The target is a bacterial DUF1937 domain-containing protein.

Target sequence: MESITLGGVTVVMANRTYVYVAGPYMGQKRLHDFRDYEEIDRNISRAREAAAFLANSNVPYFCPHLNSAHFEVITPNVKPEYWYQMDIELLKPASAILLLGGWEDSKGTLKEIEVARELHIPVFYPEERDELVEWWKEGFF

Starting binder sequence: SLKRFMRRIRKIVAKGGLTQAQKEDLILAVLQYGDKNGTTVKLYPDNEKALQSAERAIARFKRLRAQ

Predicted starting complex, target first:
């Protein structure tokens, strides 16, 4: 990251990394309800569609839902805080965050938005994904 | 590299004597570097005059890029 002030304009430059895809996964309850499993799968599918959109647009991405899809059934002793902490560390270097539908009801996603705001990481809402691609191609904010 | 590019910009600034137009030219050069090299560029103007300067540089960048 490099910085300089030019005529009262502070200019901050950093090499671009990737778009972090954020949205609901399972909420607060795990493995209590067969219906919860279907919601998890729908949320993973929504994330996969958004990731594919970014890939088709030549925008690099990281998507936690795809990285650890359905891992709750094969890592039963891993606490939710482990995943949150790991995902936050992967959010920090991101160039932008793209939100998935349902983000308003996800406590984890709301915390990610808060971190993004603190770090001046641009936040793109689900309906703004075309704007994100254009912004990425322009190479500035 | 970004470090070498910024070192060059800093040397130009350190010589002093830049007009406002020349400072805007440097902002444009930074925007063009970022576009060409995949580097994000964020502009934080300190006051209204600086905001207008940043907006002019962005508008000029967009016009040149569209050609």
């Amino acid at each position: 990251m490099e910085s300089i002030t030019l005529g009262g304009v502070t200019v901050v430059m950093a090499n671009r990394t990737y778009v972090y895809v954020a949205g609901p996964y399972m909420g607060q309850k795990r493995l209590h309800d067969f219906r919860d499993y279907e919601e998890i799968d729908r949320n993973i599918s929504r994330a996969r569609e958004a990731a594919a959109f970014l890939a088709n647009s030549n925008v690099p991405y990281f998507c936690p839902h795809l990285n650890s899809a359905h891992f709750e059934v094969i890592t039963p002793n891993v606490k939710p805080e482990y995943w949150y902490q790991m995902d936050i560390e992967l959010l920090k270097p991101a160039s932008a965050i793209l939100l998935l539908g349902g983000w308003e009801d996800s406590k984890g996603t709301l915390k990610e938005i808060e971190v993004a705001r603190e770090l001046h990481i641009p936040v793109f809402y689900p309906e703004e994904r075309d704007e994100l691609v254009e912004w990425w191609k322009e190479g500035f904010f | 590299s970004l470090k070498r590019f910024m070192r060059r910009i800093r040397k130009i600034v350190a010589k002093g004597g830049l007009t406002q137009a020349q400072k805007e030219d440097l902002i444009l050069a930074v925007l063009q570097y970022g576009d060409k090299n995949g580097t994000t560029v964020k502009l934080y103007p300190d006051n209204e005059k600086a905001l207008q300067s940043a907006e002019r540089a962005i508008a000029r960048f967009k016009r040149l890029r569209a050609q």

All structures and binding effects here were computed, not measured, and may be mistaken.

## Step 1: Lys42

With asparagine in place of Lys42, on the binder's strand, predicted binding was stronger. Lysine had hydrogen-bonded to the target's His120 backbone. Asparagine instead hydrogen-bonded to Trp135 and rested against it and Phe141, while neighbouring binder residues gained backbone bonds to the target's Gly139 and Phe141. The shorter side chain probably let the strand settle closer. This became the working design.

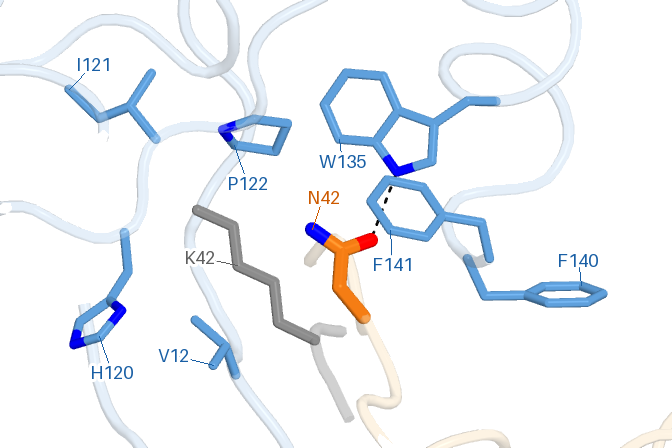
Asparagine (new, orange) in place of Lys42 (old, gray), with target residues in blue, including His120, Trp135 and Phe141. Only one of the repeated predictions is pictured each time, with dashes for its possible hydrogen bonds; the text goes by what most predictions agree on, which may be fewer bonds.

## Step 2: Asp46

Serine in place of Asp46, in the loop after the strand, was predicted to diminish binding. Serine kept the backbone bond to the target's Gly8 but traded packing there for another hydrogen bond. Binder Gly38 also lost its bond to target Arg16. Asp46 stayed.

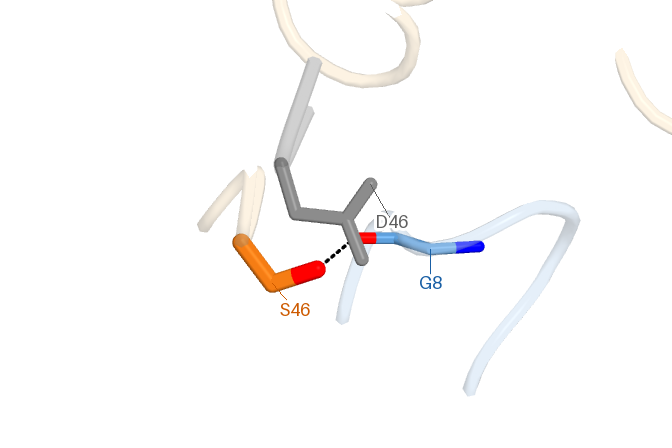
Serine in place of Asp46, beside target Gly8.

## Step 3: Lys23

Isoleucine in place of Lys23, in the second helix, made a poorer predicted binder. Lysine had only grazed the target's Leu6 and Gly7, whereas isoleucine packed against both. That apparently did not offset changes elsewhere, including loss of the binder's Gly38 bond. The swap was dropped.

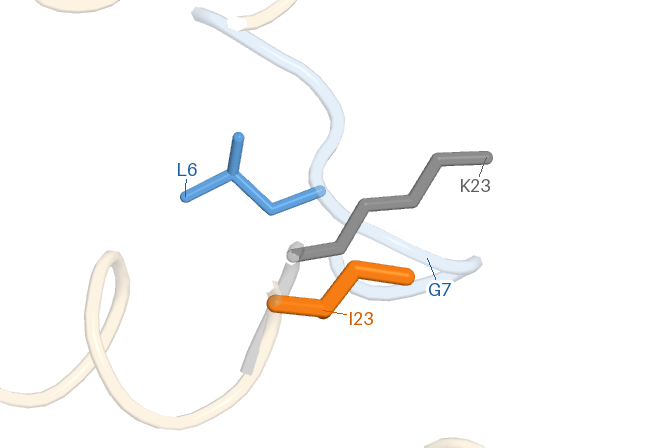
Isoleucine in place of Lys23, near target Leu6 and Gly7.

## Step 4: Val41 and Asn42

Methionine in place of Val41 and phenylalanine in place of Asn42, both on the strand, were computed to be very unfavorable. They reached the target's Phe140 and Pro122, respectively, but hydrogen bonds to its Gly139 and Trp135 disappeared. The added bulk may have displaced the strand. Neither was kept.

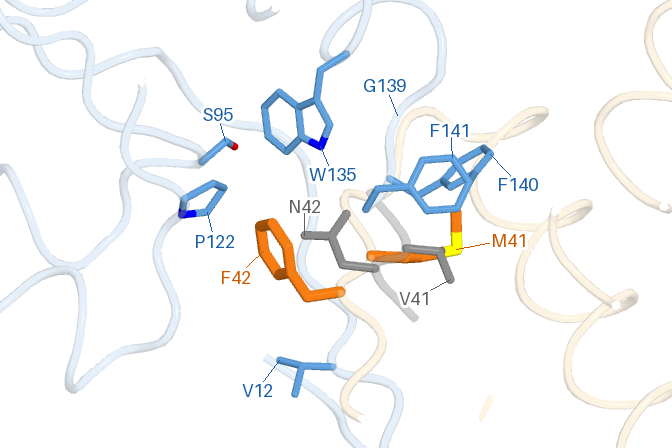
Methionine in place of Val41 and phenylalanine in place of Asn42, near target Pro122, Trp135 and Phe140.

## Step 5: Lys23 and Ala54

With tyrosine in place of Lys23 and lysine in place of Ala54, the design was far less likely to bind, by the model. No reliable arrangement emerged, so contacts could not explain the result. Ala54, in the third helix, had lain against the target's Val9, possibly a poor spot for a long, charged residue. Both were discarded.

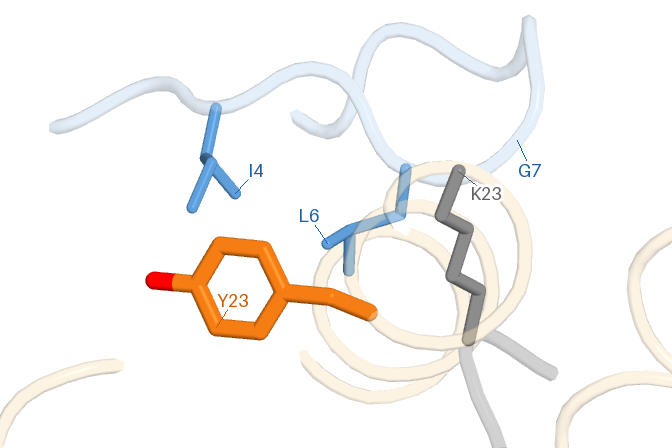
Tyrosine in place of Lys23, overlaid on the earlier pose near target Ile4, Leu6 and Gly7.

## Step 6: Lys23 and Thr40

Isoleucine in place of Lys23, paired with proline in place of Thr40 on the strand, left predicted binding much weaker. Threonine had hydrogen-bonded to the target's Ala14 and touched Arg16, Trp135 and Gly139; proline retained only the Arg16 contact. Lacking both a hydroxyl and a backbone NH, it probably paired poorly. The working design stood.

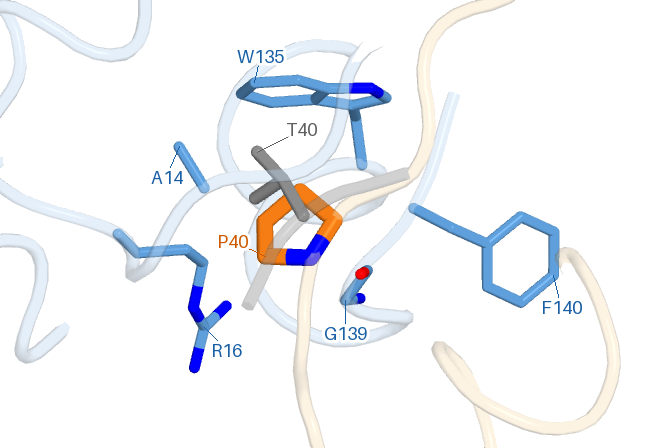
Proline in place of Thr40, near target Ala14, Arg16 and Trp135.

## Step 7: Phe5 and Asp46

Leucine in place of both Phe5, in the first helix, and Asp46 was computed to be unfavorable. The leucines preserved contact with the target's Met13 and Gly8, respectively, but binder Gly38 and Leu43 lost backbone bonds. The cause was unclear, and neither swap was retained.

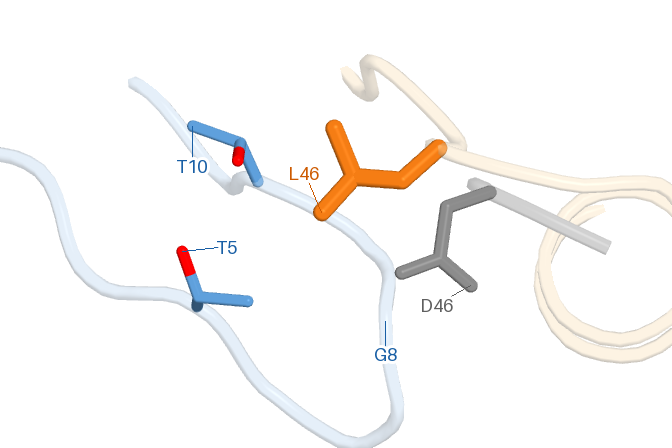
Leucine in place of Asp46, near target Thr5, Gly8 and Thr10.

## Step 8: Leu43

Predicted binding was weaker with isoleucine in place of Leu43, on the strand. Leucine had packed against the target's Val9 and Val11 and made a backbone bond to Phe141. Isoleucine hardly reached the target, suggesting that branching nearer the backbone fitted badly despite the identical size. Leu43 remained.

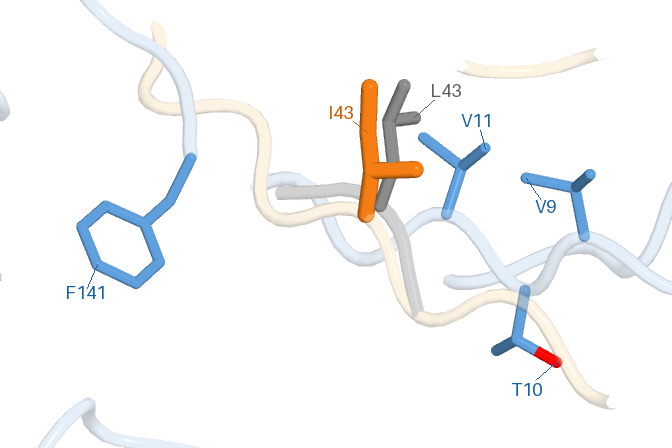
Isoleucine in place of Leu43, near target Val9, Val11 and Phe141.

## Step 9: Lys23 and Val30

Isoleucine in place of Lys23 and methionine in place of Val30, both in the second helix, were predicted to boost binding greatly. Valine had touched only the target's Met13; the longer, flexible methionine also reached Ile4, Leu6 and Val11. Isoleucine again met Leu6 and Gly7. Since it had been unhelpful alone, filling this hydrophobic patch with methionine probably mattered, independently or in partnership. Both swaps entered the working design.

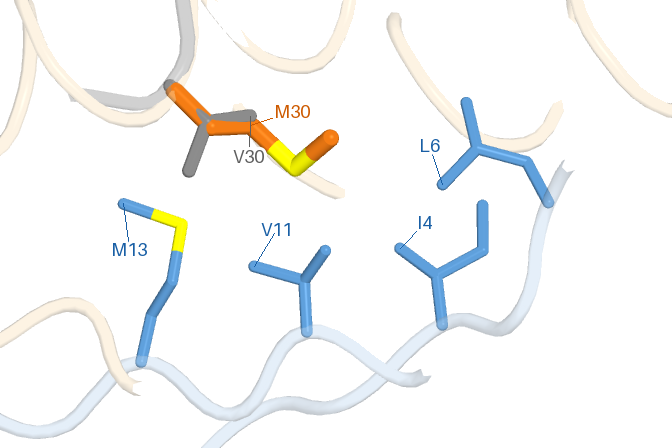
Methionine in place of Val30, near target Ile4, Leu6, Val11 and Met13.

## Step 10: Arg10 and Asn42

Methionine in place of Arg10, in the first helix, with threonine in place of Asn42, gave a far poorer predicted binder. Methionine kept contact with the target's Ile4 but lost the Glu2 salt bridge and Ser3 backbone bond. Threonine gave up the bond to target Trp135. Either polar loss could have mattered, and both swaps were dropped.

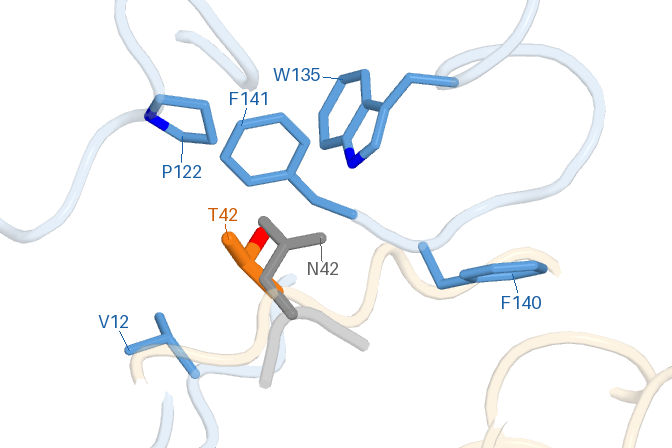
Threonine in place of Asn42, near target Pro122, Trp135 and Phe141.

## Step 11: Ile23 and Tyr44

Tyrosine in place of Ile23 and phenylalanine in place of Tyr44, on the strand, made binding much less likely, by the model. Both preserved their positions' contacts, and phenylalanine added the target's His120. However, binder Met30 lost target Leu6, perhaps crowded by the new tyrosine, and binder Val41 lost its bond to Phe141. Neither swap stayed.

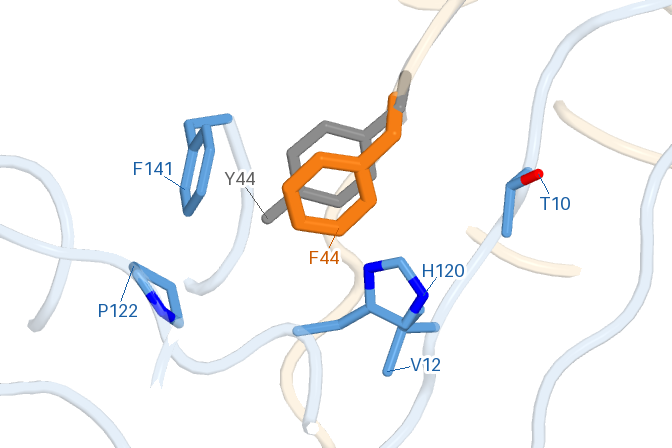
Phenylalanine in place of Tyr44, near target Val12, His120 and Phe141.

## Step 12: Leu2

Lysine in place of Leu2, in the first helix, was predicted to diminish binding sharply. It still touched the target's Glu2 and Met13 and gained a hydrogen bond to Asn15, while binder Thr39 lost its own. Lysine may have competed for Asn15 and suited hydrophobic Met13 less well. Leu2 was retained.

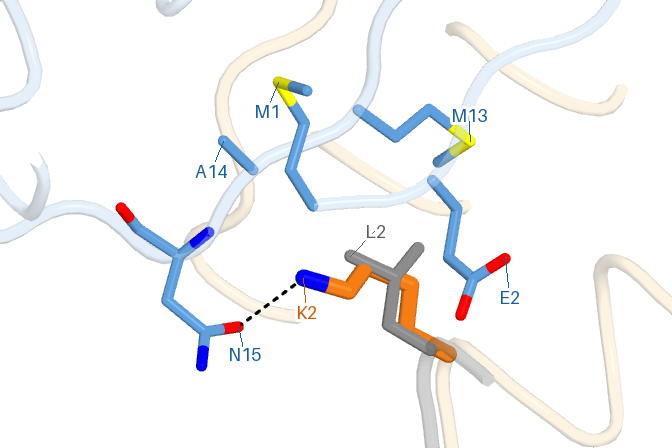
Lysine in place of Leu2, near target Glu2, Met13 and Asn15.

## Step 13: Thr40 and Tyr44

Aspartate in place of Thr40 with threonine in place of Tyr44 was computed to be highly unfavorable. The complex could not be modelled with confidence. Changing both ends of the strand may have undermined its pairing with the target's Ala14 and Thr10, but no contacts could confirm this. The working design was unchanged.

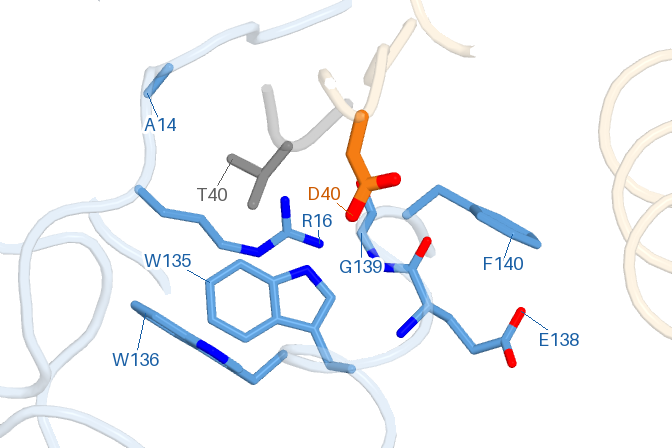
Aspartate in place of Thr40, overlaid on the earlier pose near target Ala14, Arg16 and Trp135.

## Step 14: Thr40

With proline in place of Thr40 as the only swap, predicted binding was far weaker. A backbone bond to the target's Ala14 survived this time, but the side-chain bond went, as did packing against Trp135 and Gly139. Threonine's hydroxyl and shape both seemed useful, and it stayed.

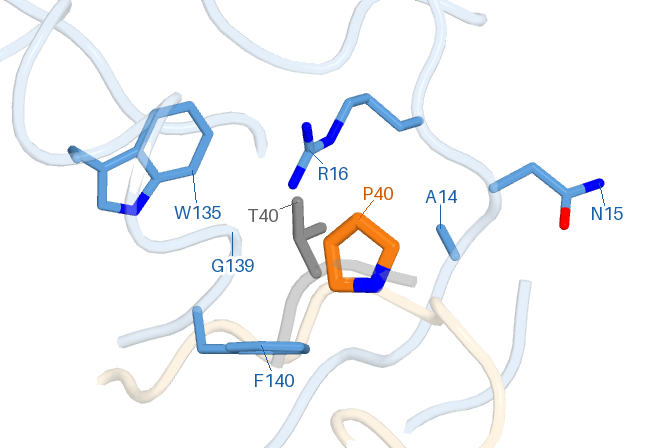
Proline in place of Thr40, beside target Ala14, Arg16, Trp135 and Gly139.

## Step 15: Val41 and Tyr44

Leucine in place of Val41 and asparagine in place of Tyr44 produced a much poorer predicted binder. Leucine added contacts with the target's Val11 and Phe140. Asparagine gained a hydrogen bond to Thr10 but gave up the ring's packing against Val12 and Phe141, plausibly a costly exchange. Neither was carried forward.

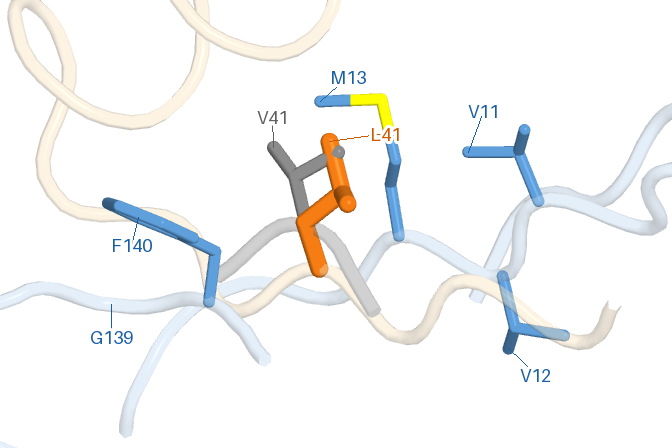
Leucine in place of Val41, near target Val11, Met13 and Phe140.

## Step 16: Arg10 and Asn42

The design was far less likely to bind, by the model, with histidine in place of Arg10 and aspartate in place of Asn42. Histidine kept the target's Ser3 and Ile4 but lost the Glu2 salt bridge. Aspartate still hydrogen-bonded to target Trp135, so that bond alone was insufficient; its charge may have been unwelcome among aromatic residues. Both were set aside.

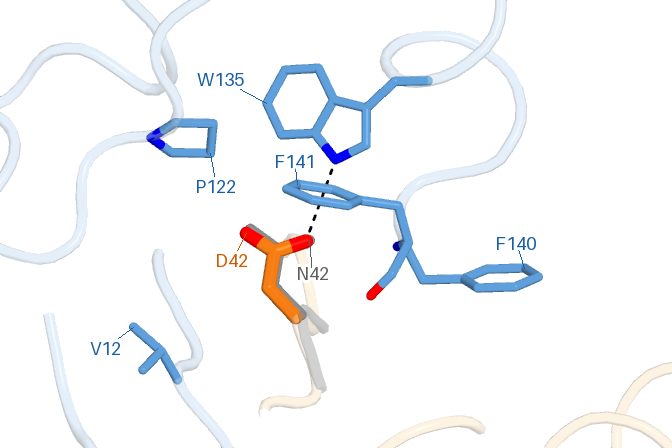
Aspartate in place of Asn42, near target Trp135 and Phe141.

## Step 17: Gly38 and Ala50

Alanine in place of Gly38, in the loop before the strand, and valine in place of Ala50, in the third helix, greatly weakened predicted binding. The binder docked differently: position 38 left the target's Arg16, and position 50 moved from Gly8 to Phe140. One or both sites may have needed a very small residue. The originals stayed.

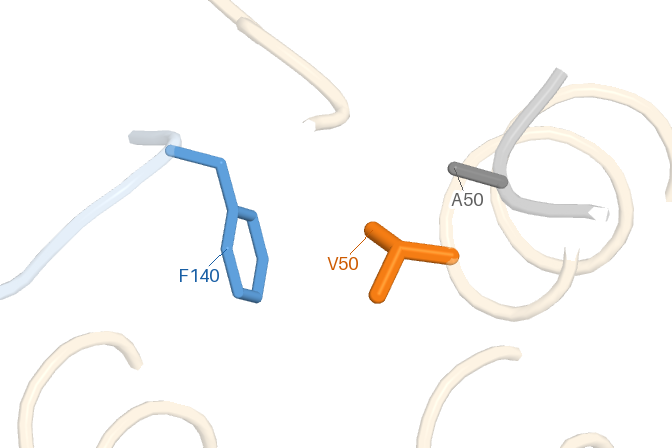
Valine in place of Ala50 near target Phe140, with the old binder overlaid on the new pose.

## Step 18: Leu26 and Leu31

Phenylalanine in place of Leu26 and lysine in place of Leu31, both in the second helix, were computed to be strongly unfavorable. Phenylalanine maintained contact with the target's Leu6. Lysine abandoned Phe140 and only brushed Glu138 and Gly139, probably leaving that ring less well covered. Neither was adopted.

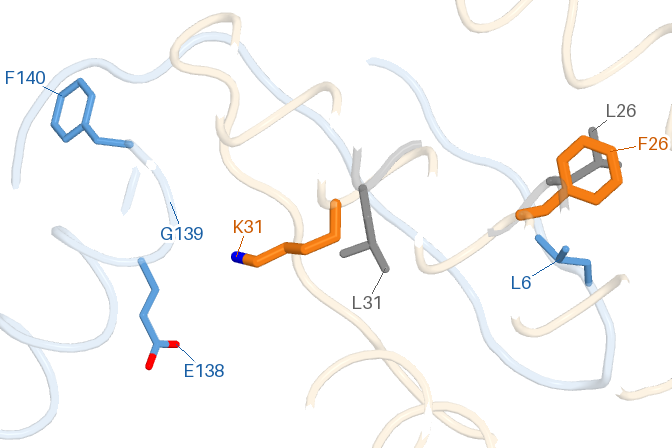
Phenylalanine in place of Leu26 and lysine in place of Leu31, near target Leu6, Glu138 and Phe140.

## What the predictions favored

The best design came from step 9 and carried Ile23, Met30 and Asn42. Its predicted binding was far stronger than the starting binder's, with a confidently modelled interface.

Final binder sequence: SLKRFMRRIRKIVAKGGLTQAQIEDLILAMLQYGDKNGTTVNLYPDNEKALQSAERAIARFKRLRAQ

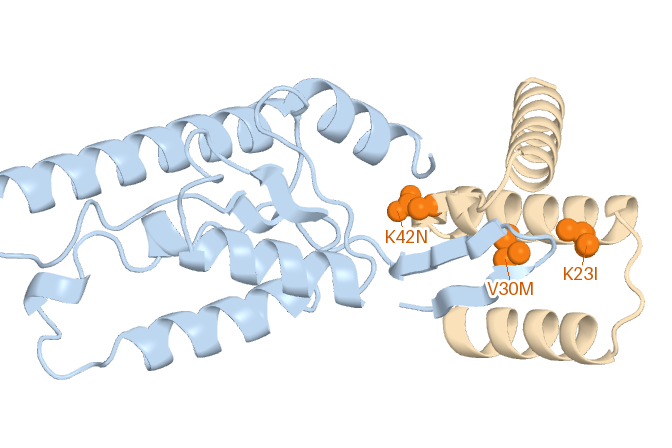
The final complex, with the target pale blue, the binder pale orange and the changed side chains as orange spheres.

The predictions favored a binder strand paired with the target's Thr10 to Ala14 and also bonded to Gly139 and Phe141. Along the binder, that meant a hydroxyl at Thr40, compact Val41, a neutral amide at Asn42, leucine's shape at 43 and tyrosine at 44, flanked by Gly38 and Asp46.

On the helices, they favored Met30, accompanied by Ile23, over the target's Ile4, Leu6, Val11 and Met13. Binder Leu2 and Leu31 supplied hydrophobic cover for target Met13 and Phe140, and binder Arg10 supplied a positive charge for target Glu2.

The predictions argued against proline in the strand and lysine at position 2. With less certainty, because the swaps came in pairs, they also disfavored extra bulk at 38, 41, 42 or 50, tyrosine at 23, and charge at 31, 42 or 54. New contacts were often not enough when existing hydrogen bonds or packing were lost.